A single cysteine stands out at this site, set on a mostly helical surface where short greasy patches alternate with acidic, histidine and glutamine side chains. The target is a tetratricopeptide repeat protein from Pseudomonas, and the chain shown may be only one domain of it. Such repeats are pairs of helices that stack into a scaffold, often used for binding other proteins.

Target sequence: MQHWKRTIEQANRCFNLGEWVEARELYLQALALAQVLFERWADVDEAVAACVISHHNLADLHLSLDQPEESAEYLCAIHQHLLRTMQDQRLPPALREAALRHSSSEHTRSSLQRHSAATSGLFYGAH

The binder is a 64-residue miniprotein.

Starting binder sequence: VVFDFDDDDDDAADVFRRVIRAVKDEEEARPILISFLRYRRRKGKKVSPRLFEVLINTYFSLFR

Modelled complex:
């Protein structure tokens, strides 16, 4: 959790400075960390949120660089991942329900995820 | 597959909606979305933030 948050914060700093290559590398590292920890994270909503935010940050980066097909690939990937998680009977029910909650709130929100929204939890569960 | 689009974002969105509604599963629909975006970019046509949002939301609405 803390390593992922630090990586995202570093990536956001690079993005805000216009250091696109470094920002992308850090966002990819955050994505990889979220994927490795997905089933091992103590809080299921944090596990799902980290994956969602990591994909959305890359989608926003690519869209800001006028690369819409790359942006769409990340958005489609996380959408499919959440749908597969909801349907995977081998996964814990709490994780499947967290994936369901996040899949219902994901549309039209891609530009809102670049900053540390996961630290609040409000975006994914508070409504 | 080559899409015959004009430059109006609303017309492009309408064509995409018609094409994607004929497709019944996400694995078939995802390449169509990506190809549509790639084709517009290769032809020098802009994918505005408004058009992008419409295309993405259309795709998501089919596979909720």
């Amino acid at each position: 959790m803390q390593h992922w948050k630090r990586t995202i914060e570093q990536a956001n700093r690079c993005f805000n400075l216009g250091e696109w290559v470094e920002a992308r590398e850090l966002y990819l590292q955050a994505l990889a960390l979220a994927q490795v920890l997905f089933e091992r994270w103590a809080d299921v909503d944090e596990a799902v949120a980290a994956c969602v935010i990591s994909h959305h940050n890359l989608a926003d980066l690519h869209l800001s660089l006028d690369q819409p097909e790359e942006s769409a690939e990340y958005l489609c990937a996380i959408h499919q991942h959440l749908l597969r998680t909801m349907q995977d009977q081998r996964l814990p029910p709490a994780l499947r329900e967290a994936a369901l909650r996040h899949s219902s709130s994901e549309h039209t929100r891609s530009s809102l995820q670049r900053h540390s929204a996961a630290t609040s939890g409000l975006f994914y569960g508070a409504h | 597959v080559v899409f015959d689009f004009d430059d109006d974002d609303d017309d492009a969105a309408d064509v995409f909606r018609r094409v994607i509604r004929a497709v019944k599963d996400e694995e078939e629909a995802r390449p169509i979305l990506i190809s549509f975006l790639r084709y517009r970019r290769r032809k020098g046509k802009k994918v505005s933030p408004r058009l992008f949002e419409v295309l993405i939301n259309t795709y998501f609405s089919l596979f909720r």

The cysteine is C76. Around it on the target lie the apolar L63, P68, A72 and L75, the acidic D66, E69, E73 and E106, and the polar H79, Q80 and H107. The binder meets them with its helix 2 (E26, R30, I34, L37, R41), its helix 3 (F52, I56, Y59, F60) and nearby loop residues (V47, F63, R64). Every structure and every outcome here is computed, by scoring interfaces that a model generated; none is measured.

The first trial carries three mutations, V47I/F52S/F60V, one in a loop and two on helix 3. V47I/F52S/F60V likely disfavors complex formation, by prediction. In the parent, V47 touches the target's P68, F52 fills a pocket formed by L63, P68, S71, A72 and L75, and F60 lies against L75, H79, E106 and H107. The model no longer places the variant with confidence, so no new contacts can be read. Serine is small and polar, which probably suits that apolar pocket poorly, but the three mutations are not separated. The parent stays.

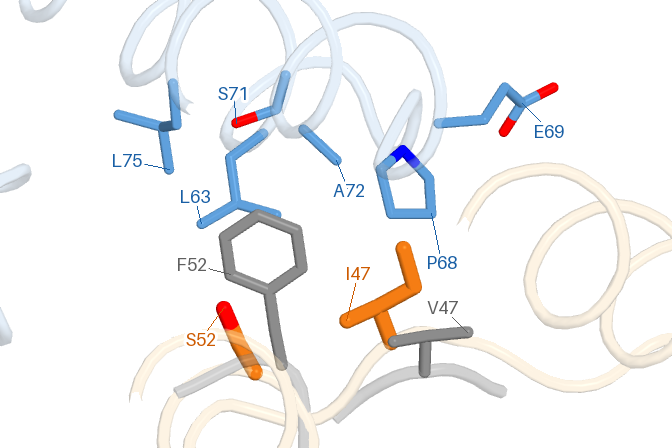
V47I and F52S, with the old side chains in gray, the new ones in orange and target residues L63, P68, E69, S71, A72 and L75 in blue; the variant is laid onto the earlier design's pose. The close-ups each come from a single predicted structure, whose polar contacts are dashed; the text follows the consensus of the predictions, so the two can differ.

The second trial is R30Q, on helix 2. R30Q leaves the binder an equally good binder, as predicted. R30 pairs its charge with the target's E73, hydrogen-bonds to Q80 and to the backbone of E73, and lies over C76, A77 and Q80. Q30 keeps C76 and the Q80 hydrogen bond but loses the rest. Glutamine has no charge to offer E73, yet its polar amide still suits Q80, which may be why little changes. The mutation is not carried forward.

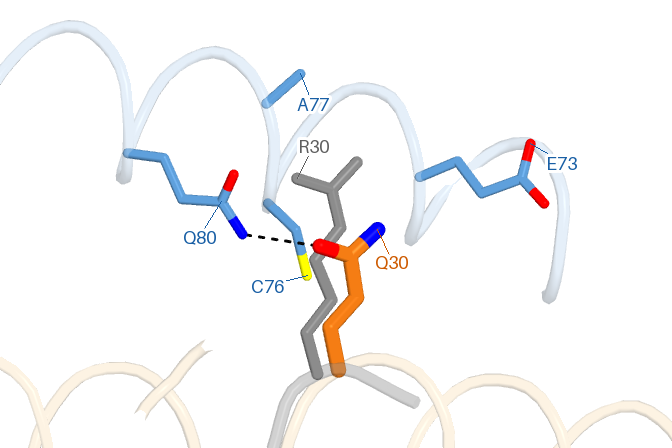
R30Q beside target residues E73, C76, A77 and Q80.

The third trial pairs two helix 3 mutations, F52R/F60Y. I'd call F52R/F60Y a loser for binding the target, on the model's prediction. The parent's F52 occupies the apolar pocket around P68 and L75, and F60 covers L75, H79, E106 and H107. Neither replacement has a dependable pose. A charged arginine is probably a poor substitute for a phenylalanine buried among apolar side chains, though the trial cannot say how much F60Y adds. The parent is kept.

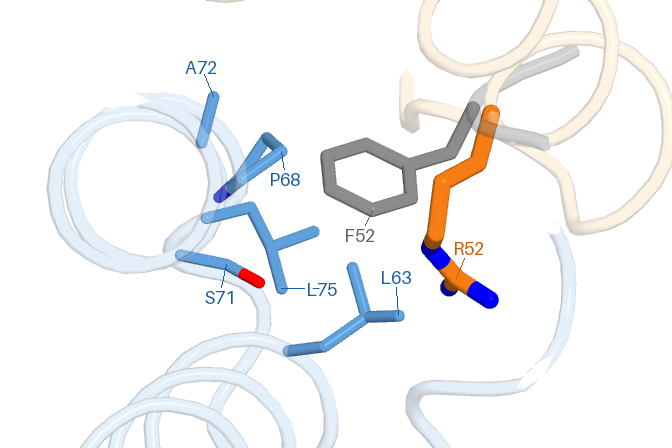
F52R beside target residues L63, P68, S71, A72 and L75, with the variant laid onto the earlier design's pose.

The fourth trial makes three mutations along helix 3, E53R/N57H/Y59K. In the presence of E53R/N57H/Y59K, predicted binding to the target appears diminished. In the parent, E53 has no lasting contact, N57 only grazes H107, and Y59 rests on C76. The variant is not confidently placed, so its own contacts are unknown. Y59K gives up an aromatic ring for a flexible charged chain, a plausible cost beside C76, but the blame cannot be divided among the three. The parent is unchanged.

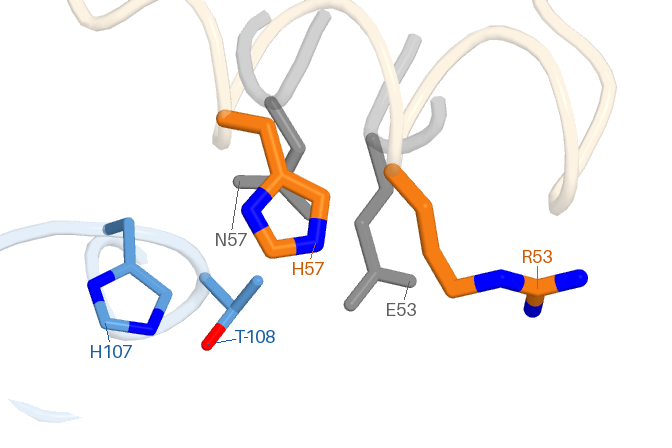
E53R and N57H beside target residues H107 and T108, with the variant laid onto the earlier design's pose.

The fifth trial is R38E, on helix 2. Judged against the running best, the R38E variant's predicted hold on the target is neither firmer nor looser. R38 makes only marginal contact with the target's E69, and so does E38. Elsewhere, the binder's R41 loses its hydrogen bond to the backbone of D66. Reversing a charge near an acidic residue might be expected to hurt, but with so slight a contact there is probably little to lose. The mutation is dropped.

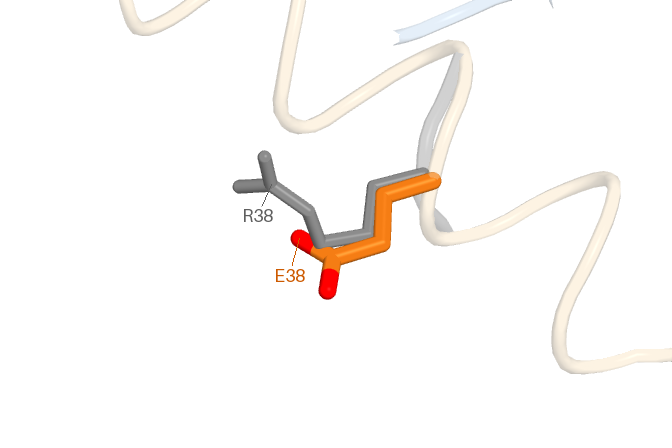
R38E, where no target residue is close enough to be drawn.

The sixth trial is E26A, near the start of helix 2. E26A likely favors complex formation, and the predicted gain is large. E26 hydrogen-bonds to the target's H79 and lies on Q80. A26 has no side chain able to do the first job, but its backbone now hydrogen-bonds to Q80, and the binder's Y59 gains contact with H79. Alanine's small size may let the helix and its neighbors settle more closely here. E26A is carried forward and becomes part of the parent.

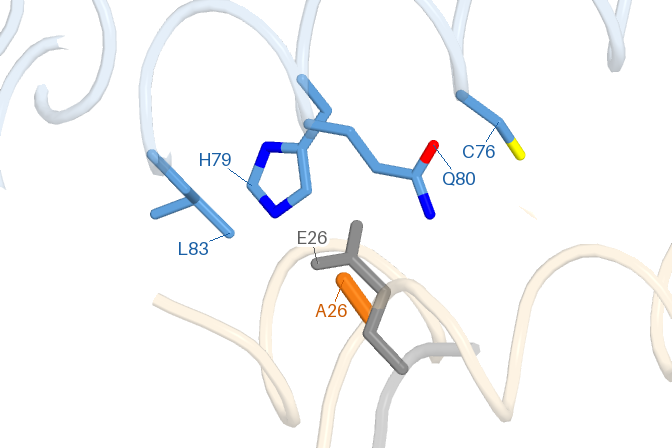
E26A beside target residues C76, H79, Q80 and L83.

The seventh trial combines E27L/I34H on helix 2 with R64N at the end of the chain. E27L/I34H/R64N leaves the binder a much weaker binder, according to the prediction. In the parent, E27 scarcely reaches Q80, I34 lies on A72 and E73, and R64 covers H107. None of the three new residues can be placed reliably. Histidine is more polar than isoleucine and may suit A72 less well, but the three mutations came together and their shares are unknown. The parent stays as it was.

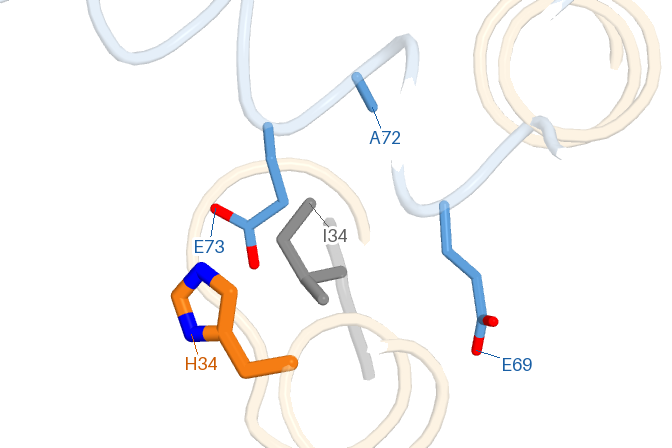
I34H beside target residues E69, A72 and E73, with the variant laid onto the earlier design's pose.

The eighth trial is F52L alone, on helix 3. I'd call F52L a loser for binding the target, with a large predicted loss. F52 touches L63, P68, S71, A72 and L75 in the parent; L52 comes without a confident pose, so its contacts stay unread. Leucine is still apolar, so polarity cannot be the problem. It is smaller than phenylalanine and lacks the ring, and probably fills the pocket less completely. The parent keeps F52.

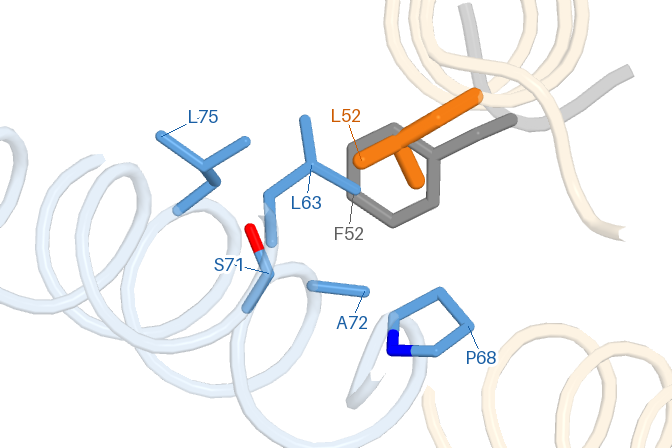
F52L beside target residues L63, P68, S71, A72 and L75.

The ninth trial is E53A, one position further along helix 3. In the presence of E53A, predicted binding to the target appears unaffected. E53 has no steady partner on the target, and A53 just brushes R114. The binder's F60 also picks up contact with S110. Removing a charged side chain that was doing little at the interface probably costs little. The mutation is not carried forward.

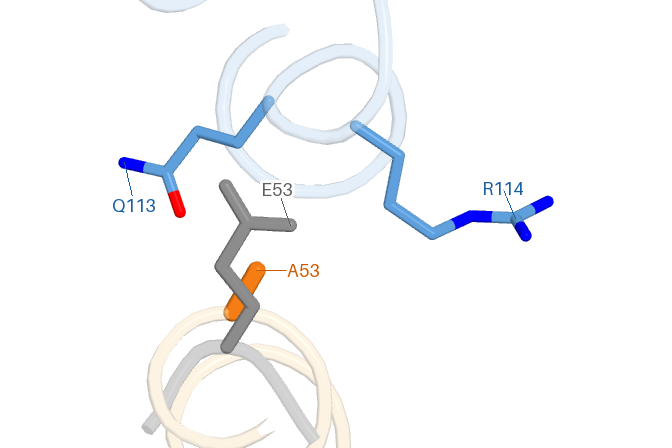
E53A beside target residues Q113 and R114.

The tenth trial is A22G, in the loop ahead of helix 2. Judged against the running best, the A22G variant's predicted hold on the target is firmer. Neither A22 nor G22 has a steady contact with the target, so the contacts don't explain the gain. Glycine is the more flexible residue and might ease the loop's path into the helix, but that is only a guess. A22G joins E26A in the parent.

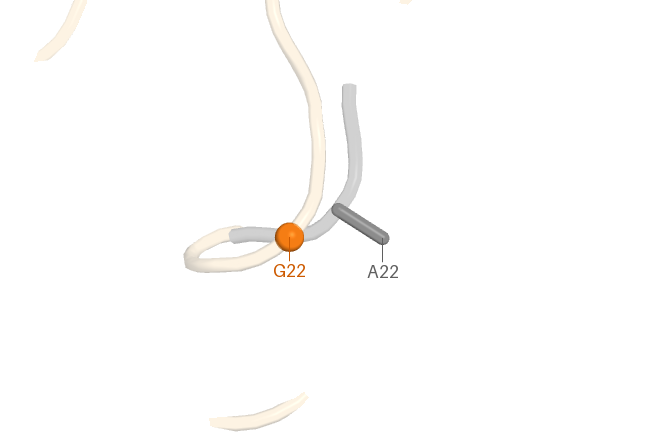
A22G, where no target residue is close enough to be drawn.

The eleventh trial returns to F52L, now with G22 present. F52L likely disfavors complex formation, and again the predicted loss is large. This time the contacts can be read: F52 touches L63, P68, S71, A72 and L75, while L52 keeps only L63. The binder's P49 gains contact with L63 and its Y59 a hydrogen bond to Q80, but F63 loses its backbone hydrogen bond to H79. The smaller side chain apparently leaves most of the pocket uncovered. F52 stays in the parent.

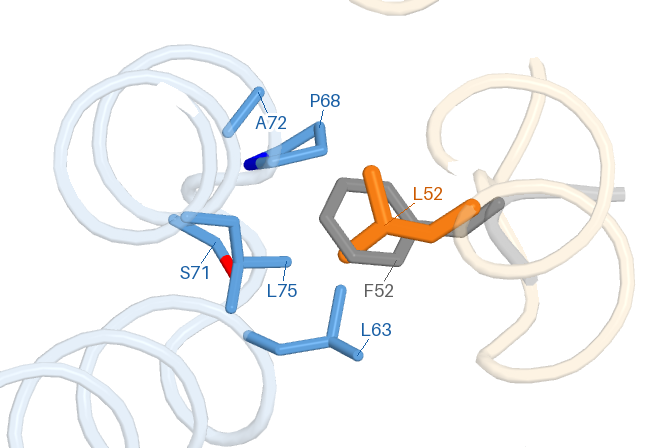
F52L beside target residues L63, P68, S71, A72 and L75, in the binder that carries G22.

The twelfth trial combines R30Q/L37I on helix 2 with F60Y on helix 3. R30Q/L37I/F60Y leaves the binder a stronger binder, by prediction. Q30 gives up the salt bridge with E73 but keeps C76 and the Q80 hydrogen bond. I37 covers P68 and E69 just as L37 did. Y60 holds H79 and E106, adds L75, and hydrogen-bonds to the backbone of L75. Elsewhere, R41 gains a salt bridge with D66, Y59 a hydrogen bond to Q80, and A26 contact with Q80. Tyrosine's added hydroxyl may help, but the gain belongs to the group. All three are carried forward.

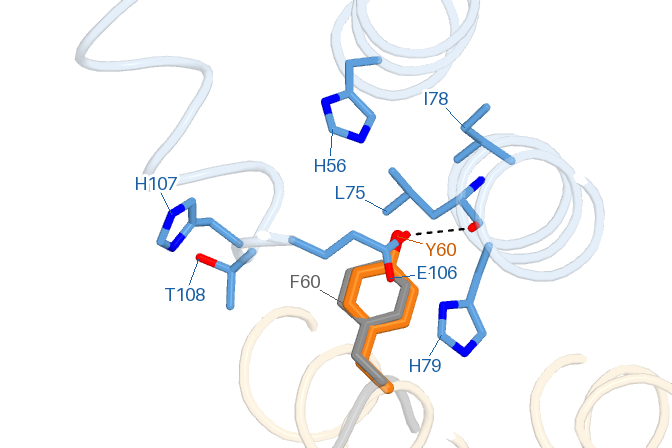
F60Y beside target residues H56, L75, I78, H79, E106, H107 and T108.

The thirteenth trial pairs two helix 3 mutations, I56M/Y60E. I'd call I56M/Y60E a winner for binding the target, as the model predicts it. M56 covers A72 and L75 exactly as I56 did. E60 keeps H79 and E106 but loses L75 and the hydrogen bond to its backbone, and its negative charge now sits near that of E106. On paper that looks like a loss, so the contacts don't explain the improvement, and the two mutations are not separated. Both enter the parent.

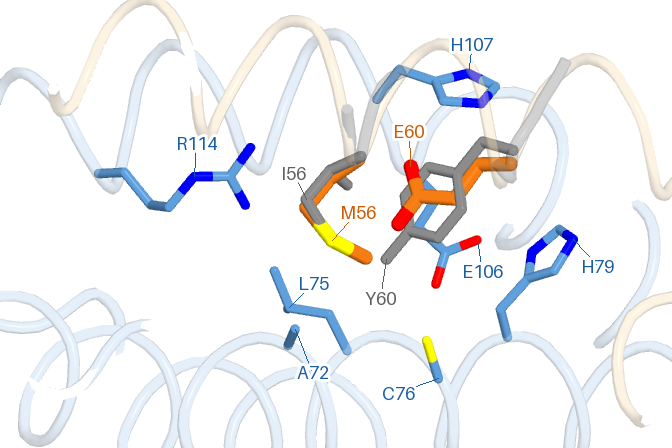
I56M and Y60E beside target residues A72, L75, C76, H79, E106, H107 and R114.

The fourteenth trial is D8T, in the loop near the start of the chain. In the presence of D8T, predicted binding to the target appears unaffected. Neither D8 nor T8 has a steady contact with the target, so a change of charge there probably has little to act on. The parent keeps D8.

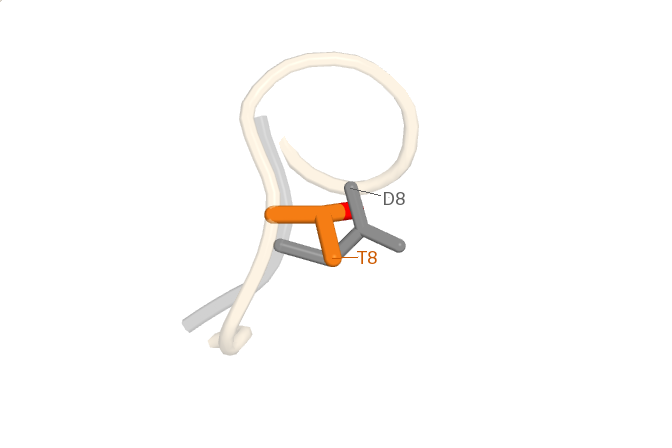
D8T, where no target residue is close enough to be drawn.

The fifteenth trial tests E53A again, in the updated parent. Judged against the running best, the E53A variant's predicted hold on the target is neither firmer nor looser. The setting has changed: E53 now hydrogen-bonds to the target's S111 and lies against it, whereas A53 only grazes S111. Losing that polar contact makes no clear difference, so it probably contributes little. E53 remains.

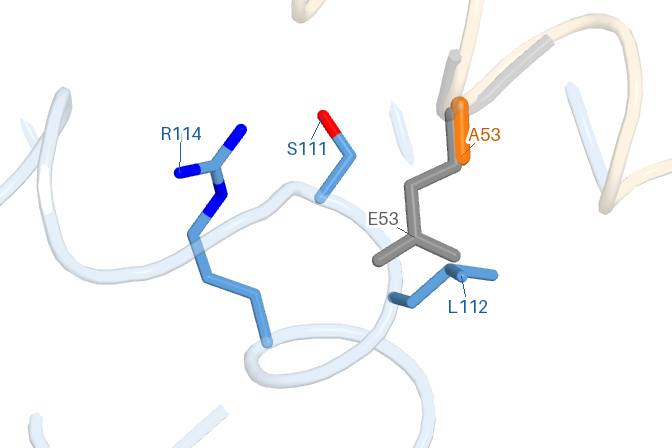
E53A beside target residues S111, L112 and R114.

The sixteenth trial combines A29G on helix 2 with E53A/E60Y on helix 3. A29G/E53A/E60Y likely leaves complex formation unaffected, by prediction. Position 29 has no steady contact before or after. A53 loses the S111 hydrogen bond and only skims S110. Y60 keeps H79 and E106, adds H107 and S110, and removes the like charge near E106. Those added contacts bring no visible net benefit, though a gain at one position could be masking a loss at another. None of the three is carried forward.

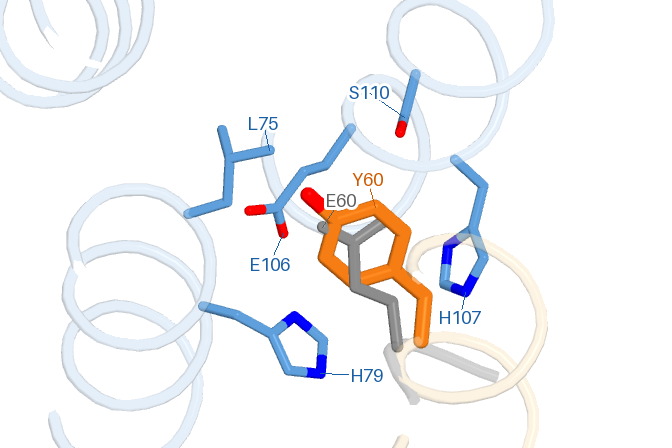
E60Y beside target residues L75, H79, E106, H107 and S110.

The seventeenth trial combines I37N on helix 2, M56I on helix 3 and R64Y at the end of the chain. I37N/M56I/R64Y leaves the binder a far weaker binder, in the model's prediction. In the parent, I37 covers P68 and E69, M56 covers A72 and L75, and R64 hydrogen-bonds to H107. The variant has no trustworthy pose. Asparagine is polar where isoleucine met the ring of P68, a likely weakness, but the trial does not isolate it. The parent stands.

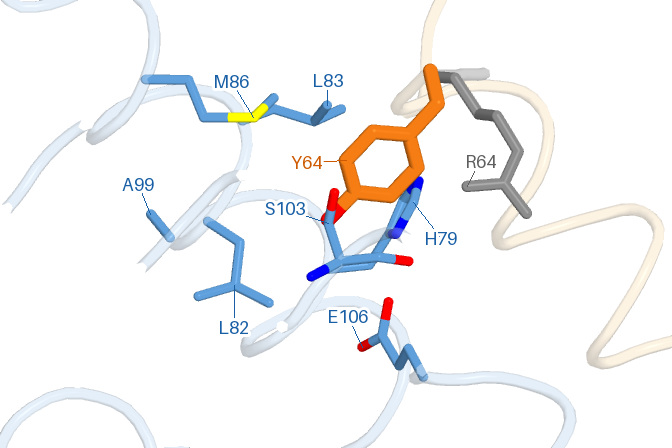
R64Y beside target residues H79, L82, L83, M86, A99, S103 and E106, with the variant laid onto the earlier design's pose.

The best design overall is therefore the parent that emerged from the thirteenth trial. It carries A22G, E26A, R30Q, L37I, I56M and F60E relative to the start, and its predicted binding is far better.

Final binder sequence: VVFDFDDDDDDAADVFRRVIRGVKDAEEAQPILISFIRYRRRKGKKVSPRLFEVLMNTYESLFR

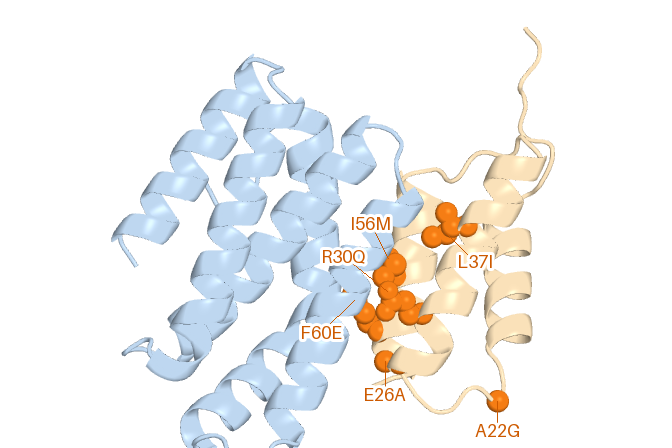
The whole final complex, with the target in pale blue, the binder in pale orange and the side chains that differ from the start as orange spheres.

What the predictions favor on this target is, first, a phenylalanine at position 52, filling the pocket of L63, P68, S71, A72 and L75. Leucine alone fails there twice, and serine and arginine appear only in losing groups. Around that anchor, the predictions favor apolar side chains: isoleucine at 34 against A72 and E73, leucine or isoleucine at 37 against P68, and isoleucine or methionine at 56 against A72 and L75. Polar replacements at 34 and 37 occur only in failed combinations, so the case against them is suggestive.

Near C76, H79 and Q80, a small alanine at 26 is clearly favored over glutamate, glutamine at 30 is acceptable in place of arginine, and an aromatic tyrosine at 59 looks worth keeping. The acidic D66 and E69 invite a positive charge, which R41 supplies in the final model, although no trial changes it. R64 reaches H107, and both of its replacements sit in losing groups, so keeping it is the cautious choice.

Other positions are more forgiving. Position 60 accepts phenylalanine, tyrosine or glutamate, and 53 accepts alanine in place of glutamate. Glycine at 22 is favored for reasons the contacts don't show. Above all, the predictions advise against shrinking F52 or making it polar, and against counting contacts as proof of a gain.